# Fitting a helical minibinder to a bacterial glyoxalase-family protein

A surface rich in alanine, threonine and proline offers few long side chains to grip. A binder has to cover these small groups while accommodating the polar and charged residues among them. That was the problem posed by this site on a bacterial glyoxalase/bleomycin resistance protein/dioxygenase.

Target sequence: MKIEHFACQVADADAVASWYSQHLGFTVKRSGEAGYPMHFLLDQSGEVMIEFYTNPSIETPVYSAMNPLVFHIAFVCDDPETTTTRLCAAGAALVSGPDETAAGDKLAMLRDPWGLAIQLCQRATPML

Starting binder sequence: GREELKEELKKLMREGLKLVDEAEEAKKKGDKKKARELLDKIREIAKEIKEKVFGPLPYQKVQKEKPELYEILIEALKEVLAER

A model of the two together, with the target as the first chain:
Amino acid sequence: MKIEHFACQVADADAVASWYSQHLGFTVKRSGEAGYPMHFLLDQSGEVMIEFYTNPSIETPVYSAMNPLVFHIAFVCDDPETTTTRLCAAGAALVSGPDETAAGDKLAMLRDPWGLAIQLCQRATPML
Amino acid sequence: GREELKEELKKLMREGLKLVDEAEEAKKKGDKKKARELLDKIREIAKEIKEKVFGPLPYQKVQKEKPELYEILIEALKEVLAER
């Protein structure tokens, strides 16, 4: 079994998809038809997608109220300090770090502009 | 007011995106000193955006306690994203 995608209900799927494409290097693989804001975003590996949609029948979570340890999306990152700086200039907010763990990993937790927790990971020993 | 803050945020975000592009160009040319100088300017922009919207508050409190400031940030961001 491989992960094909995971999905998030968001307040503005068009704006969210644009932000992830412009700032995290995602590409739009497929979008919904007119009147249904939905985008499958392919990550830089070409193997995993995130689906963002704005379904009017579903309540959008207040992601900023969720502890980042409840749910976050973590990315392989070769320079957490530079990436944190760039994303915060693009409307993200720093939650913690970048800090080095006892294992030698450099980790940063941020929130995207809609409050979704995202983590930047520079592992001492790559896990992927 | 509201429109003045939105235009200030959009200006900061546009400048930040321009500096990111310039930093990538400098990195491609191997000009590490220029790339670092540009990163420092981007960091200053991020600090100014944070101060204008969040001030001392964590993100989860701004959305609840200052919803007008949060809405202005999102409007500014969406307008800048649409320009690209």

The 84-residue binder laid its first two helices against the target's Thr82 to Ala93 stretch. Helix 3 met the target near Ser64 and Arg111, and helix 4 crossed its Pro113, Trp114 and Trp19.

All structures and outcomes here are computed predictions, and real binding may differ. Each step edited the parent sequence, meaning the best design up to that point, and was compared with it.

## The contact faces of helices 4 and 2

Introduced into the binder, Leu77Phe gave a predicted affinity that was severely compromised. On helix 4, the leucine had rested against the target's Trp19, Pro113 and Trp114. The variant could not be placed reliably on the target, so crowding by the larger, rigid ring is only a possible explanation.

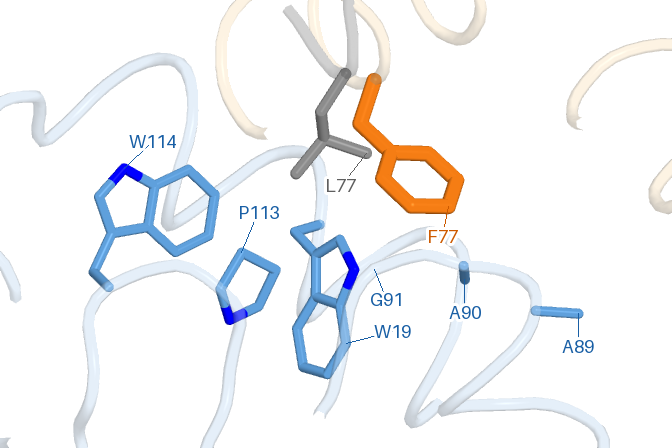
Leu77Phe laid onto the parent's pose, with the old side chain gray, the new one orange, and target residues including Trp19, Pro113 and Trp114 blue. These views use one predicted model apiece and draw its polar contacts as dashes; the discussion ignores those that don't recur across predictions.

The next step tested Leu39Thr, and the predicted verdict was a large loss. This helix 2 leucine had covered the target's Thr82 and Thr85, and no convincing complex formed after the edit. Threonine may have put a hydroxyl, which is costly to take out of water, where nonpolar surface was needed.

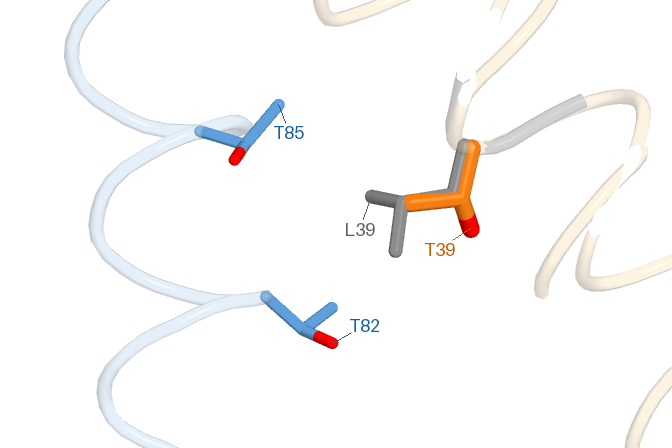
Leu39Thr laid onto the parent's pose beside target Thr82 and Thr85.

When Ile74Phe was introduced, the modelled complex was much weaker. The helix 4 isoleucine had leaned on the target's Pro113 and Trp114. The variant's position was too uncertain to inspect, but since both side chains are hydrophobic, size or shape was the likelier problem.

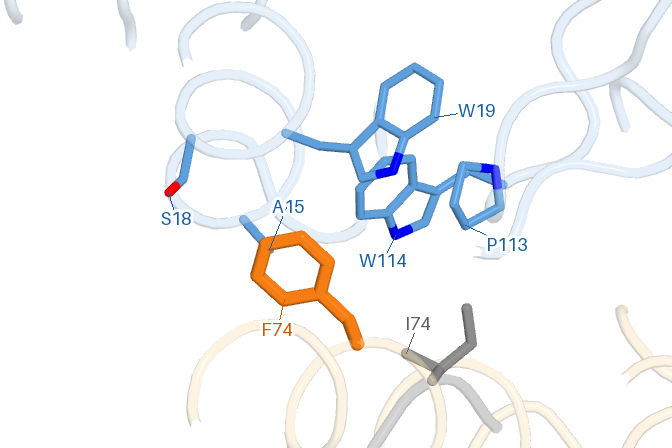
Ile74Phe with target Ala15, Ser18, Trp19, Pro113 and Trp114.

Placed in helix 2, Ala46Leu sharply reduced the expected affinity. Alanine's methyl group had sat against the target's Cys88 and Ala89. Leucine reaches considerably farther and may have held the helices apart, though there was no dependable structure to confirm this.

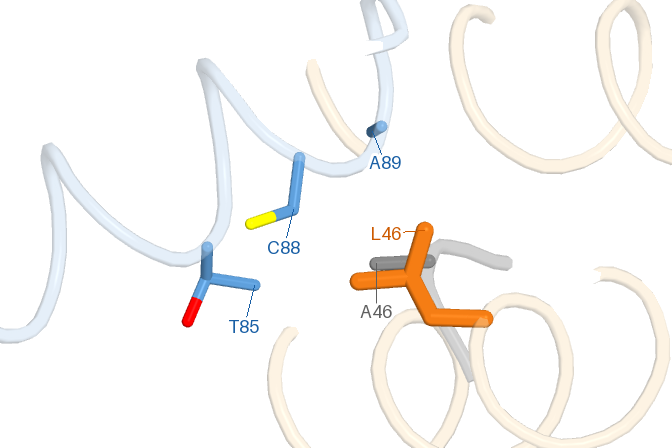
Ala46Leu facing target Thr85, Cys88 and Ala89.

For Leu77Thr, the predicted verdict was a gain, and the variant became the parent sequence. Threonine kept the contact with target Pro113 but gave up Trp19 and Trp114. Elsewhere, binder Arg43 left target Thr85, and binder Tyr70 and Arg84 lost their hydrogen bonds to the target's Pro113 backbone and Gln22, respectively. These losses do not explain an improvement, although a smaller side chain might have let helix 4 settle more easily.

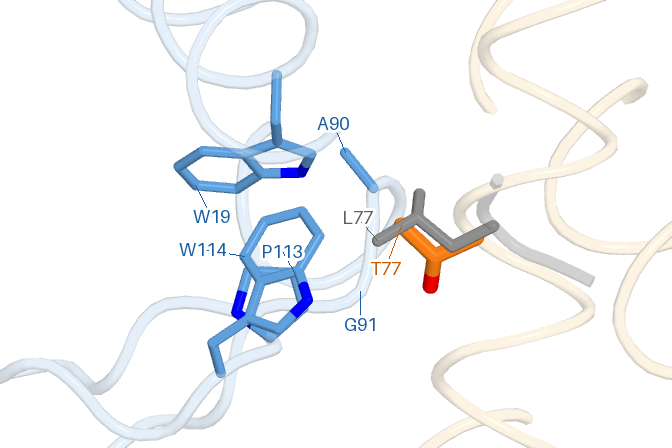
Leu77Thr near target Trp19, Pro113 and Trp114.

## Around the target's Pro113 loop and Ala93

When Met13Gln and Ile74Val were introduced together, the computed complex was far weaker. On helix 1, methionine and glutamine alike only grazed the target around Ala89 and Gly91. Valine at position 74 kept target Trp114 but no longer reached Pro113. Binder Tyr59 also lost its packing on target Pro113 and its hydrogen bonds to that loop, while binder Leu17 gained target Ala90. A looser hold on the loop is a plausible cause, but neither edit was tested alone.

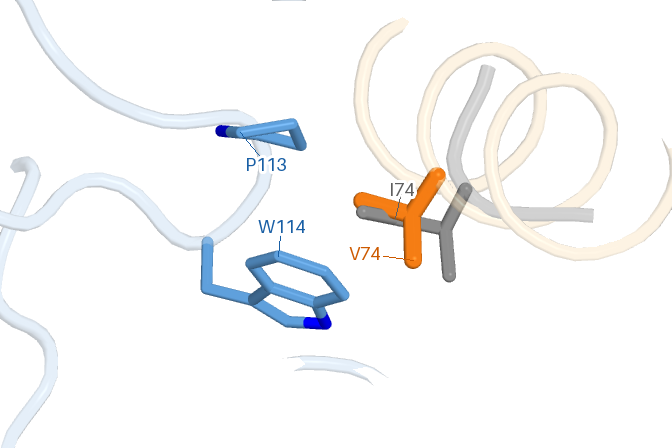
Ile74Val against target Pro113 and Trp114.

Introduced into helix 2, Phe54Ile left the predicted affinity badly compromised. The phenyl ring had lain on target Ala93, and the variant found no well-defined binding position. A branched side chain may have lacked the reach or flat face needed to cover that small residue.

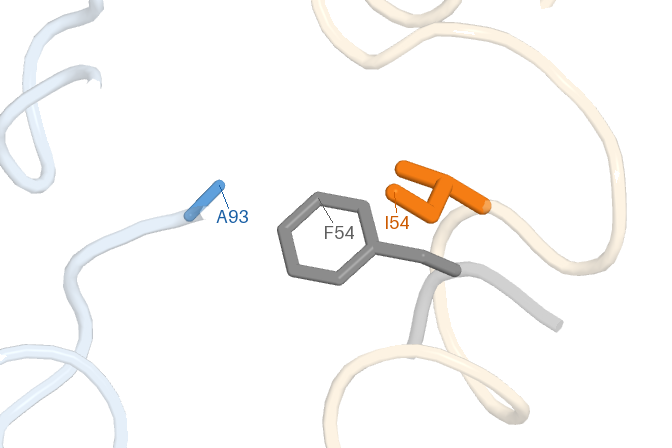
Phe54Ile beside target Ala93.

Tyr59Trp came next, and the computed verdict was a large loss. From helix 3, tyrosine had touched the target's Ser64, Ala93, Arg111, Pro113 and Gly115, hydrogen bonding to the backbone of the last two. Tryptophan retained only Ala93 and Arg111. Binder Gln60 also came off target Ser64, although binder Arg84 regained its hydrogen bond to target Gln22. The double ring probably fitted this space poorly.

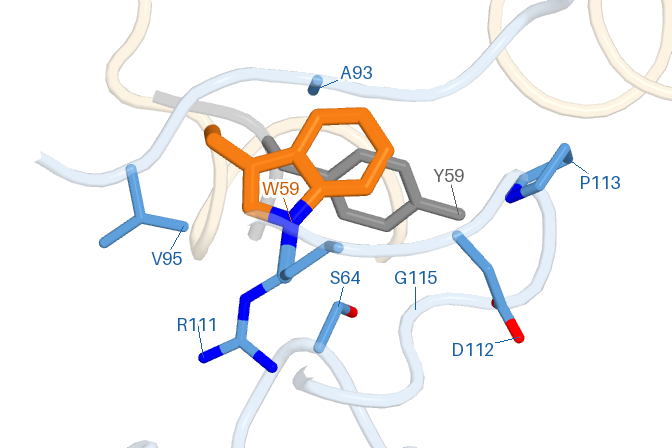
Tyr59Trp among target Ser64, Ala93, Arg111, Pro113 and Gly115.

When Tyr59Leu was introduced, the modelled complex was much tighter, and this edit joined Leu77Thr in the parent sequence. Leucine packed against the target's Ser64 and Arg111 without either of tyrosine's hydrogen bonds. Binder Tyr70 recovered its bond to the backbone of target Pro113, while binder Thr77 lost touch with that proline. A compact nonpolar fit at position 59 seems to have mattered more than the hydrogen bonds it replaced.

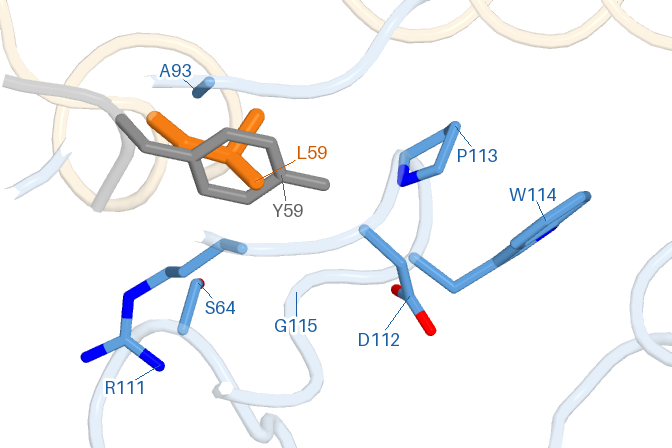
Tyr59Leu with target Ser64, Ala93 and Arg111 through Gly115.

Introduced next door, Gln60Ala gave a predicted affinity that was essentially conserved, and the parent sequence kept glutamine. The longer side chain had touched the target's Ser64 and Ala65, whereas alanine reached only Ser64. The amide and the Ala65 contact apparently contributed little.

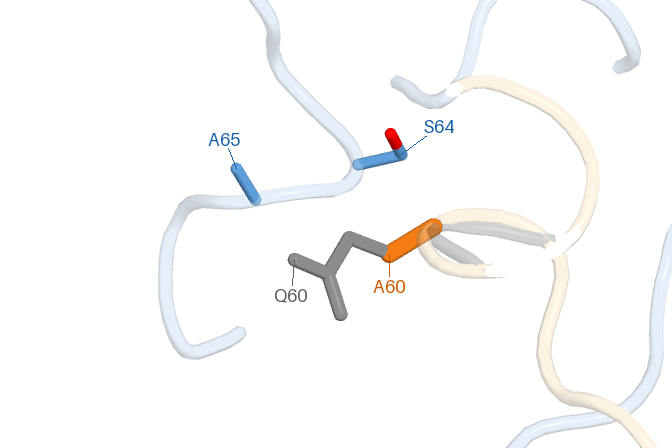
Gln60Ala next to target Ser64 and Ala65.

## Against the target's Gln22 and Thr85 helices

For Leu81Tyr, the predicted verdict was a heavy loss. This helix 4 leucine had nestled against the target's Ser18, Trp19 and Gln22, with its backbone hydrogen bonded to Gln22. No trustworthy arrangement emerged with tyrosine, whose longer, hydroxyl-tipped ring may not have fitted there.

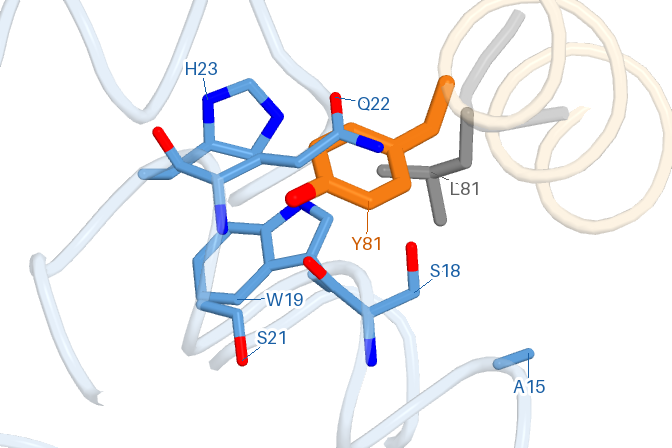
Leu81Tyr laid onto the parent's pose near target Ser18, Trp19 and Gln22.

When Arg43Val and Phe54Tyr were introduced together in helix 2, the computed complex was weaker. Position 43 exchanged a salt bridge with target Glu81 for contact with target Thr85, while either ring at position 54 lay on target Ala93. The missing charge pair is the visible suspect, but a cost from the added hydroxyl cannot be excluded.

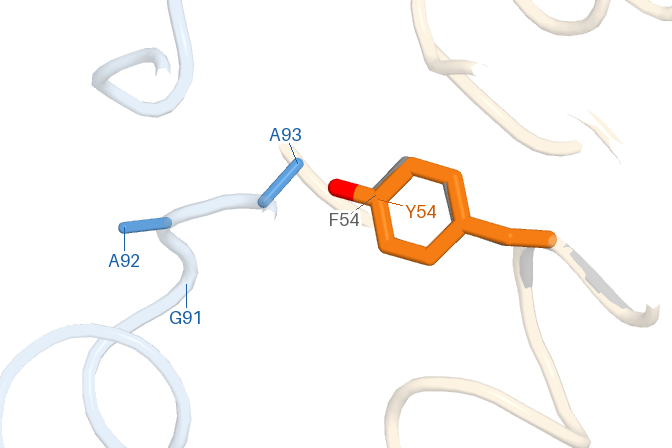
Phe54Tyr beside target Gly91, Ala92 and Ala93.

Introduced alone, Ala46Val left the expected affinity about the same, so the parent sequence was unchanged. Valine kept the target's Cys88 and Ala89 and added Thr85. Binder Leu17 reached target His23 and Ala90, and binder Thr77 returned to target Pro113, but binder Ile49 lost target Ala89. Valine's shorter reach may explain why it was tolerated where leucine, in an earlier parent, was not.

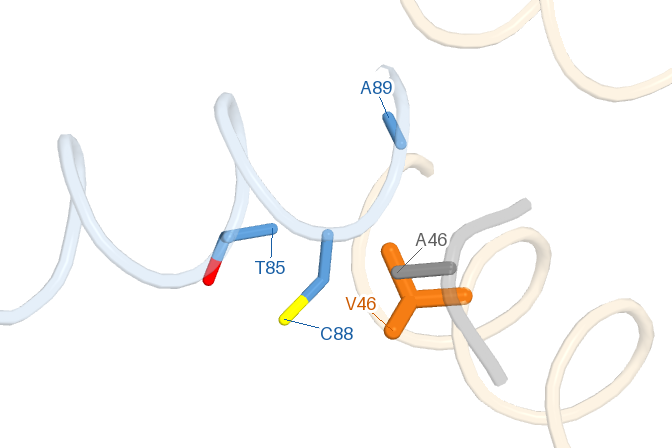
Ala46Val facing target Thr85, Cys88 and Ala89.

Ala46Trp was then paired with Leu81Tyr, and the predicted verdict was a large loss. The original residues had met the target at Cys88 and Ala89 and around Trp19, respectively, and the variant could not be positioned with any certainty. Because Leu81Tyr was already very damaging alone, this step says little about tryptophan at position 46.

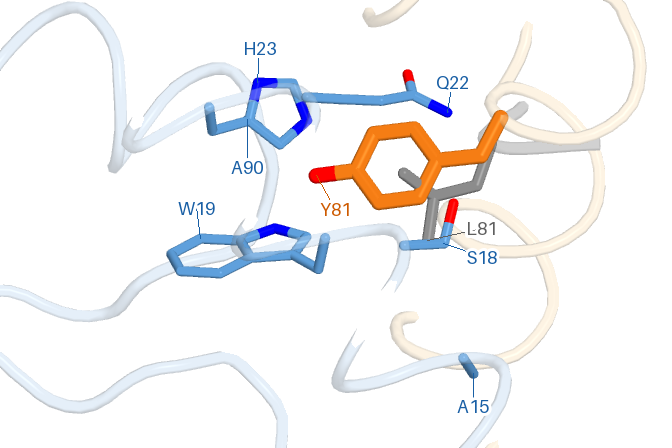
Leu81Tyr in the paired variant, laid onto the parent's pose near target Ser18, Trp19 and Gln22.

## Helix 3 and the target's Ser64 loop

When Gln60Phe and Tyr70Ile were introduced, the modelled complex was far weaker. Glutamine had touched target Ser64 and Ala65, and the helix 4 tyrosine had hydrogen bonded to the backbone of target Pro113. Isoleucine's side chain cannot make that bond, and phenylalanine adds bulk by the Ser64 loop. With no reliable structure and no separate tests, either edit could have been responsible.

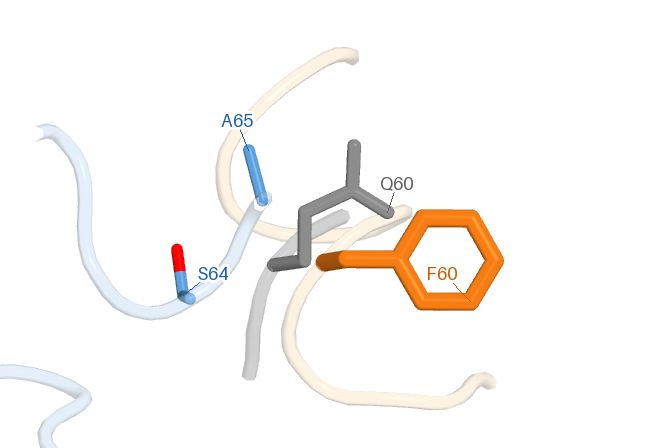
Gln60Phe next to target Ser64 and Ala65.

Introduced into helix 3, Leu59Asp greatly compromised the predicted affinity. Aspartate formed a salt bridge with target Arg111 but lost target Ser64. Binder Gln60 traded its packing on target Ser64 and Ala65 for a hydrogen bond to the Ala65 backbone, and binder Ala46 left target Ala89. Binder Leu17 and Gln63 picked up target Ala90 and Val62, respectively. The new charge pair probably failed to repay the cost of stripping water from a carboxylate and losing leucine's packing.

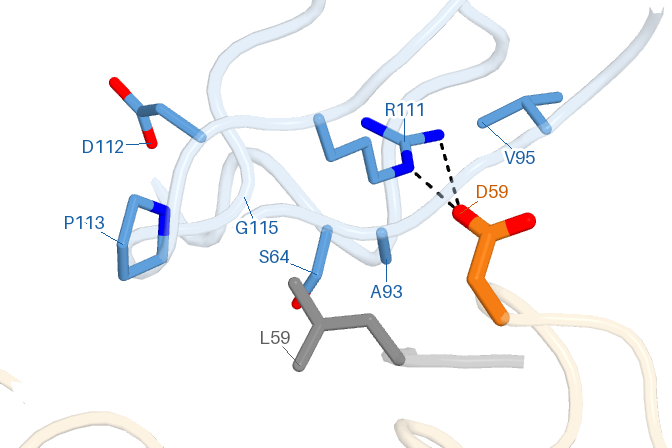
Leu59Asp among target Ser64, Ala93, Arg111 and Pro113.

## Helix 2 and the binder's tail

For Leu39Val, the computed verdict was neutral, and leucine stayed. Valine held target Thr82 while letting go of Thr85. Valine and threonine are nearly the same shape, so the earlier loss with threonine points to polarity more than size, although the two edits had different parents.

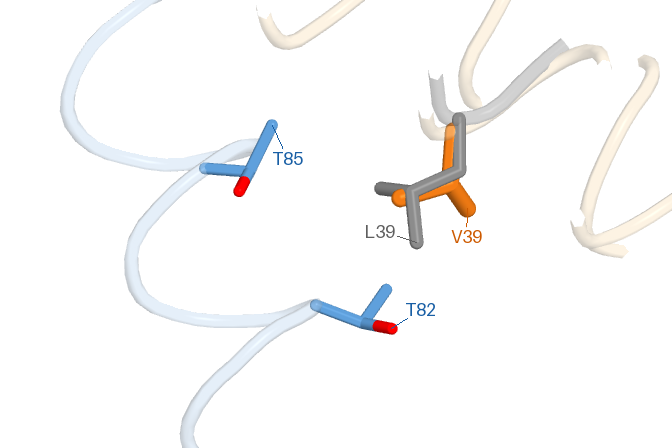
Leu39Val beside target Thr82 and Thr85.

When Arg84Val was introduced at the binder's C-terminus, the predicted complex was about as tight as before, and the edit was not kept. Both side chains rested against target Gln22, suggesting that this contact needed neither arginine's length nor its charge.

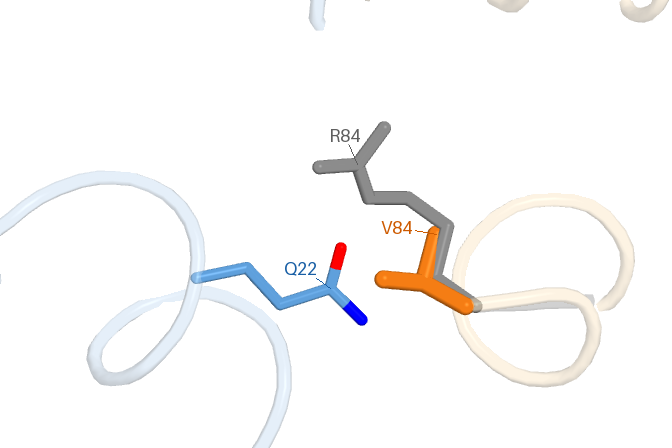
Arg84Val against target Gln22.

Introduced together, Ile42Ala and Ala46Val improved the predicted affinity, and both entered the parent sequence. Isoleucine had pressed on target Thr85, which alanine only brushed, while Val46 covered the target's Thr85, Cys88 and Ala89. On helix 1, Leu17 gained target His23 and Ala89 and Val20 gained target Thr85, though binder Ile49 lost target Ala89. Since Ala46Val alone had been neutral in the same parent, the gain depended on Ile42Ala, perhaps because it made room for its neighbours. Whether it would help without valine was not tested.

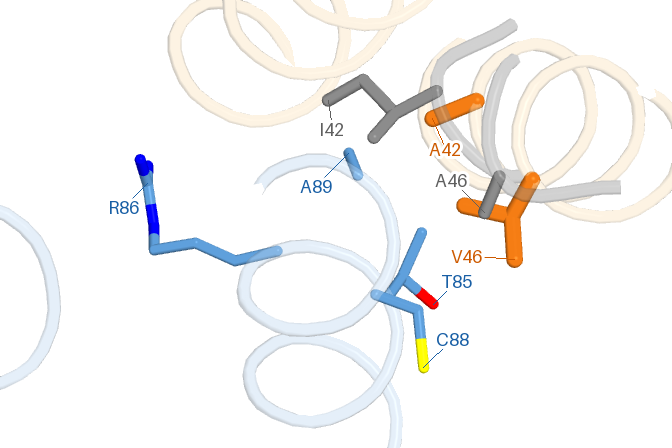
Ile42Ala and Ala46Val with target Thr85, Arg86, Cys88 and Ala89.

## The whole interface

The best design carried Ile42Ala, Ala46Val, Tyr59Leu and Leu77Thr. It was predicted to bind far better than the start, with a confidently modelled interface.

Final binder sequence: GREELKEELKKLMREGLKLVDEAEEAKKKGDKKKARELLDKAREIVKEIKEKVFGPLPLQKVQKEKPELYEILIEATKEVLAER

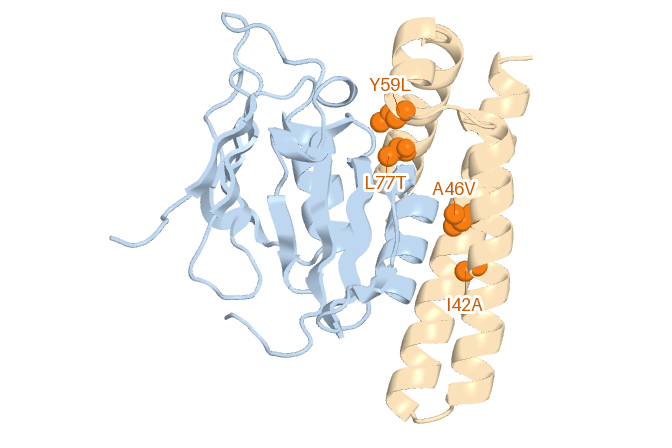
The final complex, with the target pale blue, the binder pale orange and the side chains that differ from the start as orange spheres.

Along the target's Thr85 helix, the predictions favored modest nonpolar side chains: leucine or valine at binder position 39, and alanine at 42 paired with valine at 46. Salt bridges bordered this patch, joining binder Asp21 and Glu24 to target Arg86, binder Lys27 to target Asp79, and binder Arg36 and Arg43 to target Glu81, though none was tested in isolation.

Elsewhere, they favored keeping the binder's Phe54 over target Ala93 and placing leucine at 59 against target Ser64 and Arg111. On helix 4, the preferred set was Ile74, a small Thr77 and Leu81, with Tyr70 hydrogen bonding to the target backbone. Binder positions 60 and 84 tolerated smaller residues.

The main thing to avoid was excess bulk, since leucine at binder position 46, tryptophan at 59, phenylalanine at 74 or 77 and tyrosine at 81 each brought a large predicted loss. So did threonine at 39 and aspartate at 59, both polar replacements for leucine. Overall, the predictions favored compact side chains that fit this surface over simply adding contacts.